Designing a nanobody against a PepSY domain-containing protein

How do you hold on to a surface that is charged in one place and greasy in the next? Our site, on a PepSY domain-containing protein from unclassified Chloroflexota, combines acidic strands, a glycine-rich loop with exposed backbone, and a hydrophobic helix. A binder must replace the water around the polar groups while covering the oily ones. Every structure and binding effect here is computed, and none is measured.

The target: MNRDEAIACLHQYLDDLEAVGYTALTRRVGEDQAFEMRSEIGMVYQLEVSILWDGKPGGAIRIIGSIDDGGLSAFLPLTDSRLVEPC

The starting nanobody, our first lead: QVQLQESGGGLVEAGGSLRLSCLGSGLISSLRAVGWFRQAPGKEREFVASILRIGGSTNYADSVKGRFTISRDNAKNTVYLQMSSLKPEDTAVYYCAGKVGFSTIVWGQGTQVTVSS

Numbering runs sequentially along each chain, with no antibody scheme. Residues belong to the nanobody unless I call them the target's.

Candidate 1. We begin with p.Ser57Gly + p.Asn59Arg + p.Lys99Leu. In CDR2, Ser57 grazes target Glu36, and Asn59 hydrogen-bonds to the backbone of target Gly70. In CDR3, Lys99 bonds to the backbone of target Phe75. Due to these changes, the predicted interaction is severely undermined. No reliable pose emerges, perhaps because those backbone bonds are disrupted.

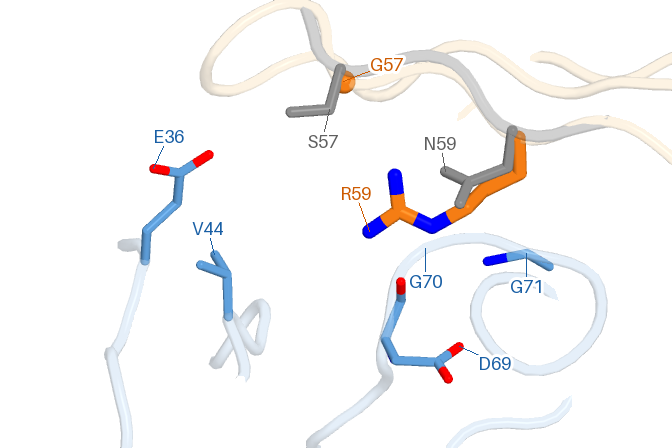
p.Asn59Arg + p.Ser57Gly, laid onto the earlier pose near target Glu36 and Gly70, with old side chains gray, new ones orange and target residues blue. In every panel, a dashed line is a polar contact in that particular model; the text counts only contacts that most of the models share.

Candidate 2. Next is p.Arg32Tyr + p.Ser50Gln + p.Ile54Glu. Arg32, in CDR1, forms salt bridges with target Glu48 and Asp68. In CDR2, Ser50 bonds to the backbone of target Gly70, and Ile54 rests on target Ala34 and Phe35. Predicted binding with this set worsens sharply. The model cannot place the nanobody confidently; removing a positive charge and adding a negative one probably suits these acidic strands poorly.

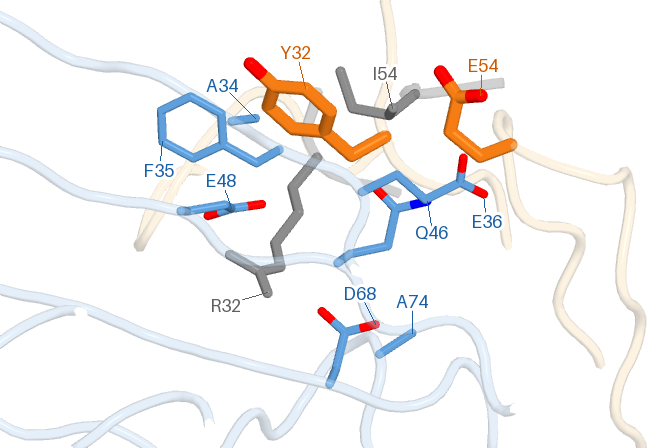
p.Arg32Tyr + p.Ile54Glu, with target Ala34, Phe35, Glu48 and Asp68.

Candidate 3. Consider p.Arg32Lys + p.Val34Ala + p.Ser50Gln. Arg32 pairs with the target's acids, Val34 in CDR1 brushes target Phe75, and Ser50 lies against that same ring. Here the changes lower predicted binding steeply, leaving no trustworthy pose. Lysine keeps the charge but lacks arginine's broad hydrogen-bonding head, though crowding by Gln50 could equally be responsible.

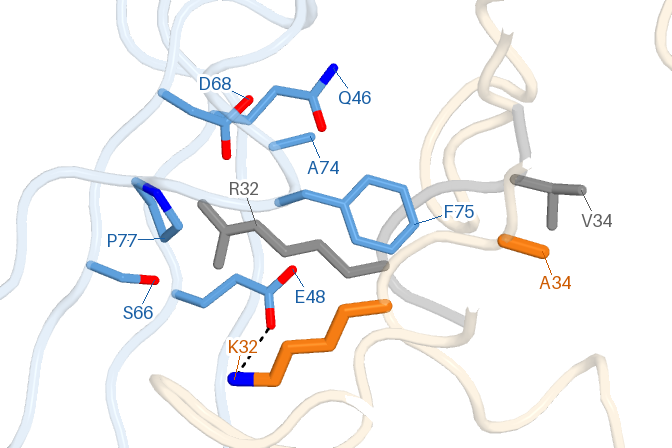
p.Arg32Lys + p.Val34Ala, with target Glu48, Asp68 and Phe75.

Candidate 4. Take p.Arg32Leu + p.Leu52Phe + p.Gly101Ala. Besides its salt bridges, Arg32 bonds to target Ser66. Leu52 in CDR2 covers target Gly70, and Gly101 in CDR3 has no stable partner. This form is predicted to grip the target far less tightly. Its placement is uncertain, plausibly because leucine offers the acids nothing.

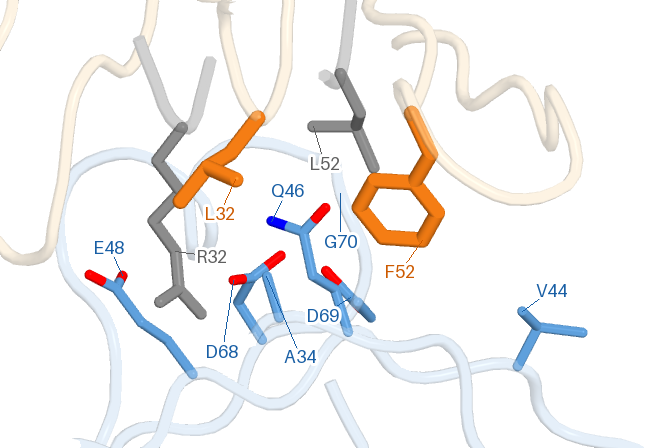
p.Arg32Leu + p.Leu52Phe, with target Glu48, Asp68 and Gly70.

Candidate 5. Now p.Arg32Asn + p.Leu52Ala + p.Gly98Lys. Arg32 engages target Glu48 and Asp68, Leu52 meets target Gly70, and Gly98 in CDR3 skims target Phe75. The predicted effect on binding is unfavorable. Asn32 loses steady contact, while Ala52 only brushes target Gln46 and Lys98 target Phe75. Lys99 trades its backbone bond for a salt bridge with target Glu48, apparently too little compensation. The start remains the current lead.

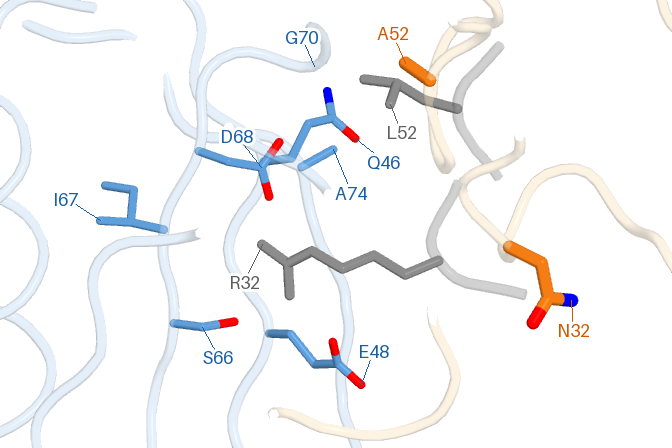
p.Arg32Asn + p.Leu52Ala, with target Gln46, Glu48, Asp68 and Gly70.

Candidate 6. In CDR3 we have p.Lys99Arg + p.Gly101Leu + p.Phe102His. Lys99 touches target Phe75 and Pro77, Gly101 has no partner, and Phe102 lies across target Glu48, Ser50 and Ile64 through Ser66. Due to these changes, the predicted interaction is greatly reinforced, and this becomes the current lead. Arg99 forms salt bridges with target Glu48 and Asp68 and bonds to the backbone of target Ala74. His102 keeps the ring's footprint, adding hydrogen bonds to target Ser50 and Ser66 and, through its backbone, target Glu48. Leu101 makes only glancing contact. Elsewhere, Ser103 gains a bond to target Thr79, and Arg53 loses its bridge to target Glu48. Better polar pairing probably explains the gain, though no change is isolated.

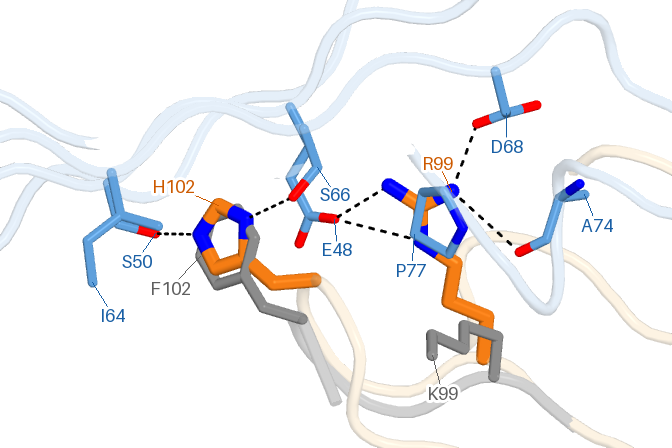
p.Phe102His + p.Lys99Arg, with target Glu48, Ser50, Ser66, Asp68 and Ala74.

Candidate 7. On that lead comes p.Ala33Tyr + p.Ser57Lys + p.Arg99Gln. Ala33 in CDR1 sits against target Phe75, Ser57 grazes target Glu36, and Arg99 bridges target Glu48 and Asp68. Predicted binding with this trio worsens drastically, and no dependable pose appears. Glutamine cannot form salt bridges, and tyrosine may not fit where alanine does.

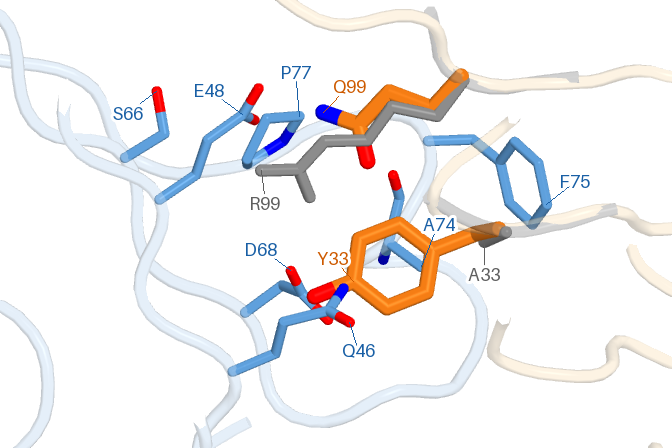
p.Arg99Gln + p.Ala33Tyr, laid onto the earlier pose near target Glu48, Asp68 and Phe75.

Candidate 8. Next, p.Ser57Lys + p.Leu101Met + p.Ser103Glu. Ser57 skims target Glu36, Leu101 brushes target Asp32, Glu48 and Ser50, and Ser103 bonds to target Thr79. Here the changes raise predicted binding, and all are carried into the current lead. Lys57 forms a salt bridge with target Glu36, Glu103 keeps the threonine bond and adds packing there, and Met101 stays peripheral. Longer reach at 57 and 103 may be what helps. It also seems unlikely that Lys57 caused the previous loss.

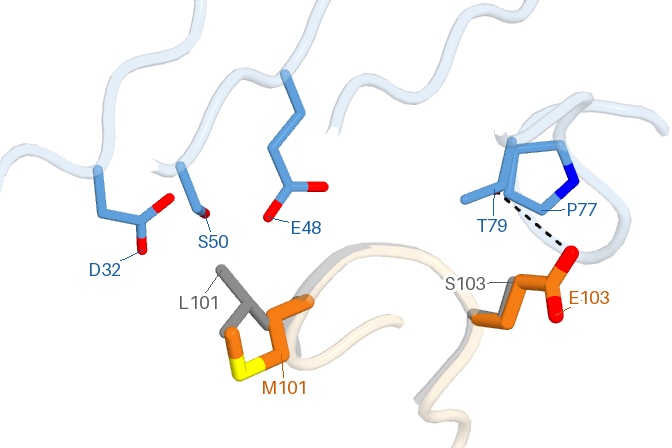
p.Ser103Glu + p.Leu101Met, with target Asp32, Glu48, Ser50 and Thr79.

Candidate 9. Consider p.Leu52Ser + p.Lys57Ser + p.Met101Gly. Leu52 lies on target Gln46 and Gly70, Lys57 pairs with target Glu36, and Met101 skims target Glu48 and Ser50. This form is expected to grip the target much less tightly. The serines scarcely reach the surface, Gly101 loses contact, and His102's backbone bond to target Glu48 disappears. Besides the lost packing and charge, glycine may loosen CDR3.

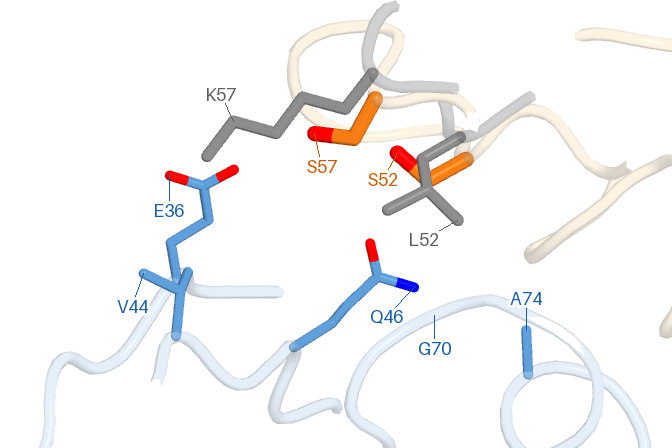
p.Leu52Ser + p.Lys57Ser, with target Glu36, Gln46 and Gly70.

Candidate 10. Take p.Ser50Thr + p.Lys57Arg + p.Ala97Met. Ser50 bonds to the backbone of target Gly70, Lys57 pairs with target Glu36, and Ala97 in CDR3 touches target Phe75. The computed effect is strongly unfavorable. Arg57 keeps the salt bridge and adds contact with target Val44, but Thr50 loses the backbone bond. Thr50 and Met97 both meet target Phe75, so extra bulk may crowd that ring.

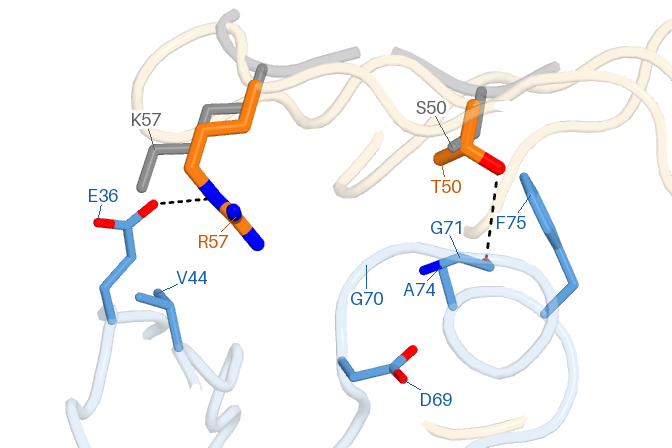
p.Lys57Arg + p.Ser50Thr, with target Glu36, Val44, Gly70 and Phe75.

Candidate 11. Now p.Ser50Leu + p.His102Tyr + p.Glu103Arg. Ser50 bonds to target Gly70, His102 to target Glu48, Ser50 and Ser66, and Glu103 to target Thr79. Due to these changes, the modelled interaction is badly undermined. Tyr102 loses the bond to target Ser66, and Arg103 bonds to the backbone of target Pro77 instead of the threonine. Leu50 loses its bond and may push the target's glycine loop away, since framework Phe47 and Asn59 lose packing there.

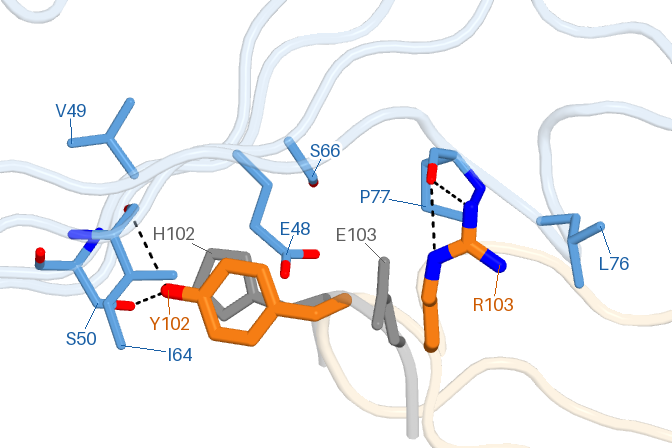
p.His102Tyr + p.Glu103Arg, with target Glu48, Ser50, Ser66 and Pro77.

Candidate 12. We turn to p.Lys57Ser + p.Met101Gly + p.Glu103Asp. Lys57 pairs with target Glu36, Met101 grazes target Glu48 and Ser50, and Glu103 holds target Thr79. Predicted binding with these shorter residues worsens greatly, without a credible pose. The changes at 57 and 101 recur from candidate 9, so suspicion falls on that pair, though aspartate may contribute.

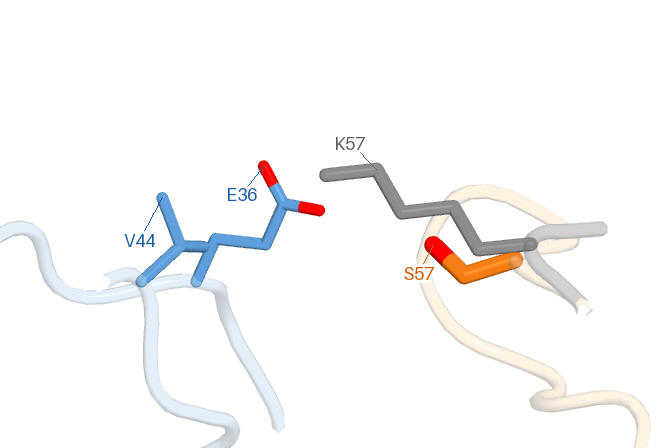
p.Lys57Ser, laid onto the earlier pose near target Glu36 and Val44.

Candidate 13. Next is p.Gly35Ser + p.Asn59Gln + p.Val100Leu. Gly35 in CDR1 skims target Phe75, Asn59 bonds to the backbone of target Gly70, and Val100 in CDR3 brushes target Glu48. Here the changes lower predicted binding substantially. Ser35 meets target Phe75, Gln59 bonds instead to the backbone of target Asp69 and Gly71, and Leu100 stays marginal. Ser50 leaves target Phe75 and Lys57 loses its salt bridge, suggesting that CDR2 has shifted.

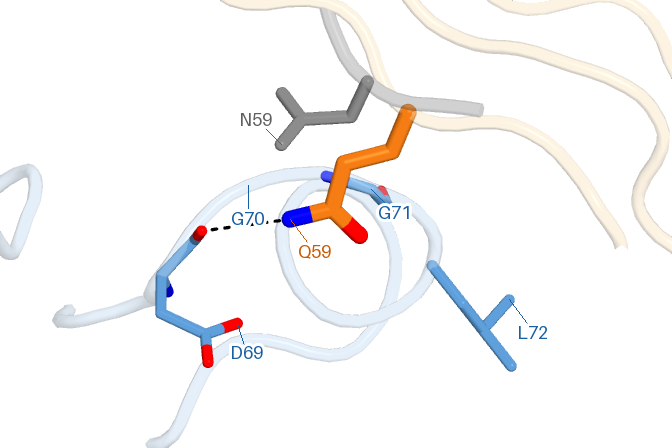
p.Asn59Gln, with target Asp69, Gly70 and Gly71.

Candidate 14. Consider p.Arg53Trp + p.Ile54Met + p.Glu103Asn. Arg53 in CDR2 grazes target Ala34, Ile54 covers target Ala34 through Glu36, and Glu103 holds target Thr79. This form is predicted to grip the target far more loosely. Trp53 finds no steady partner and Met54 loses target Glu36, although Asn103 keeps the threonine bond. Lys57's salt bridge and His102's contacts with target Glu48 also vanish, so the damage seems to spread beyond the changed positions.

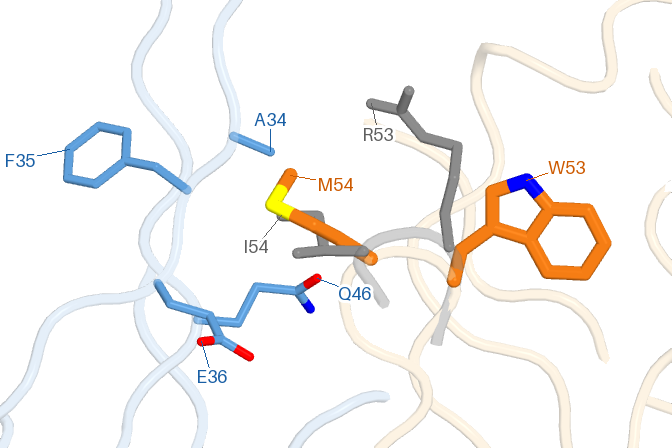
p.Ile54Met + p.Arg53Trp, with target Ala34, Phe35 and Glu36.

Candidate 15. Take p.Ser50Glu + p.Arg53Thr + p.Ala97Gly. Ser50 bonds to target Gly70 and, like Ala97, touches target Phe75, while Arg53 brushes target Ala34. The predicted effect is heavily unfavorable. Glu50 moves to the backbone of target Gly71 and leaves the phenylalanine, which Gly97 hardly reaches. Thr53 has no stable contact, and Lys57's salt bridge breaks. A poorer fit around the ring and a less positive CDR2 may both matter.

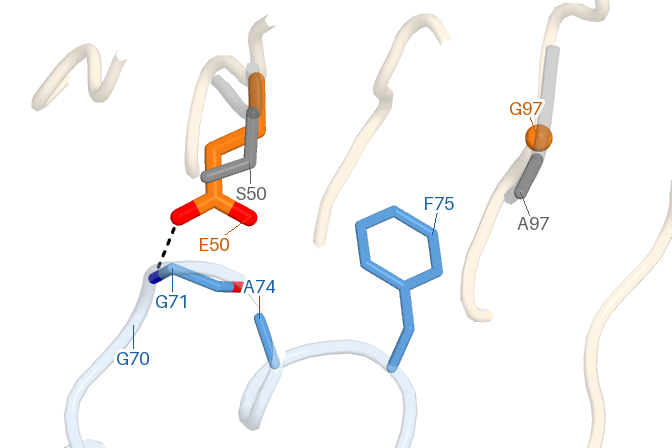
p.Ser50Glu + p.Ala97Gly, with target Gly70, Gly71 and Phe75.

Candidate 16. Now p.Leu52Lys + p.Asn59Arg + p.Arg99Leu. Leu52 and Asn59 both rest on target Gly70, and Arg99 bridges target Glu48 and Asp68. Due to these changes, the predicted interaction is deeply undermined, with no convincing pose. Arg59 and Leu99 also appear together in candidate 1. Positive charge added in CDR2 apparently cannot replace a well-placed arginine in CDR3.

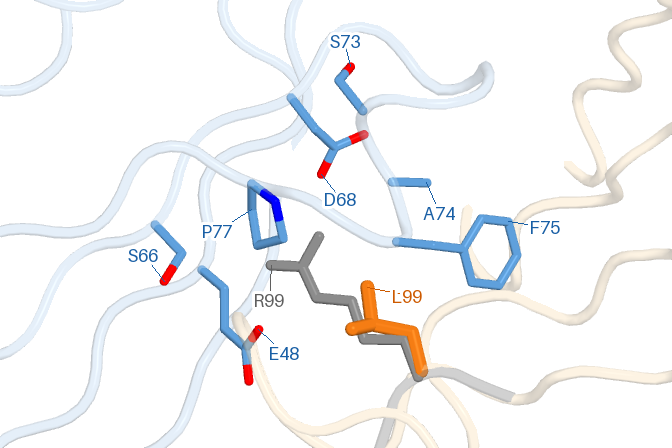
p.Arg99Leu, laid onto the earlier pose near target Glu48, Asp68 and Ala74.

Candidate 17. We come to p.Ile54Lys + p.Arg99Lys + p.His102Trp. Ile54 covers target Ala34 through Glu36, Arg99 pairs with target Glu48 and Asp68, and His102 bonds to target Glu48, Ser50 and Ser66. Predicted binding with this set worsens by a wide margin. Lys54 retains only target Ala34, Lys99 returns to target Phe75 without salt bridges, and Trp102 covers the same patch without hydrogen bonds. Keeping a charge or a ring seems insufficient when the polar geometry is lost.

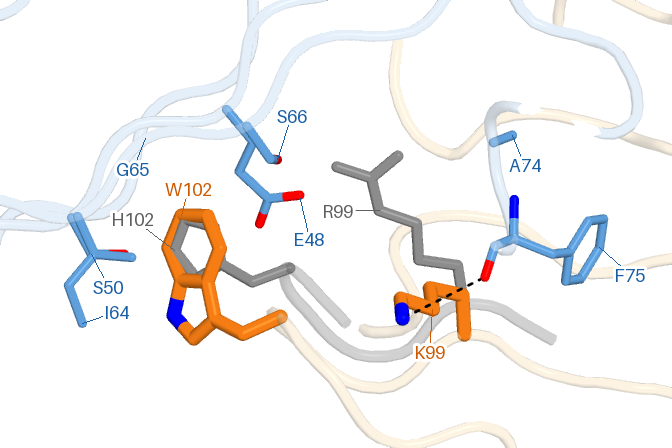
p.His102Trp + p.Arg99Lys, with target Glu48, Ser50, Ser66 and Phe75.

The best design is therefore candidate 8, which differs from the start by p.Ser57Lys + p.Lys99Arg + p.Gly101Met + p.Phe102His + p.Ser103Glu. It is predicted to bind far better than the start, with a confidently modelled interface.

Its sequence: QVQLQESGGGLVEAGGSLRLSCLGSGLISSLRAVGWFRQAPGKEREFVASILRIGGKTNYADSVKGRFTISRDNAKNTVYLQMSSLKPEDTAVYYCAGRVMHETIVWGQGTQVTVSS

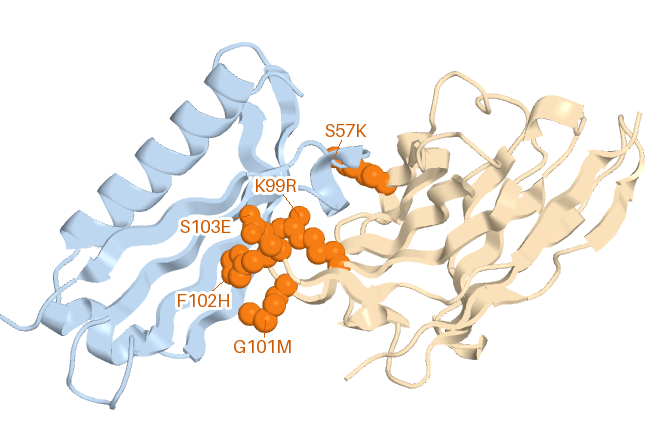
The whole final complex, target pale blue and nanobody pale orange, with side chains that differ from the start shown as orange spheres.

So what does this target want? Since changes always come in groups, each preference is an inference. On the acidic strands, the predictions favor well-placed positive charge: Arg32 and Arg99 at target Glu48, with Arg99 also reaching target Asp68, and Lys57 at target Glu36. They favor a compact, hydrogen-bonding ring, His102, between target Ser50 and Ser66, and Glu103 against target Thr79.

At the target's glycine loop, they favor short polar side chains, Ser50 and Asn59, that bond to the backbone. Leu52 and Ile54 supply hydrophobic cover nearby. Around target Phe75, they favor small Ala33 and Ala97 alongside Ile105 and framework Phe37, with Phe47 against target Gly71 and Leu72.

The predictions argue against enlarging positions 50 or 59, crowding target Phe75, stripping position 101 back to glycine, or replacing the arginines at 32 and 99, even with lysine.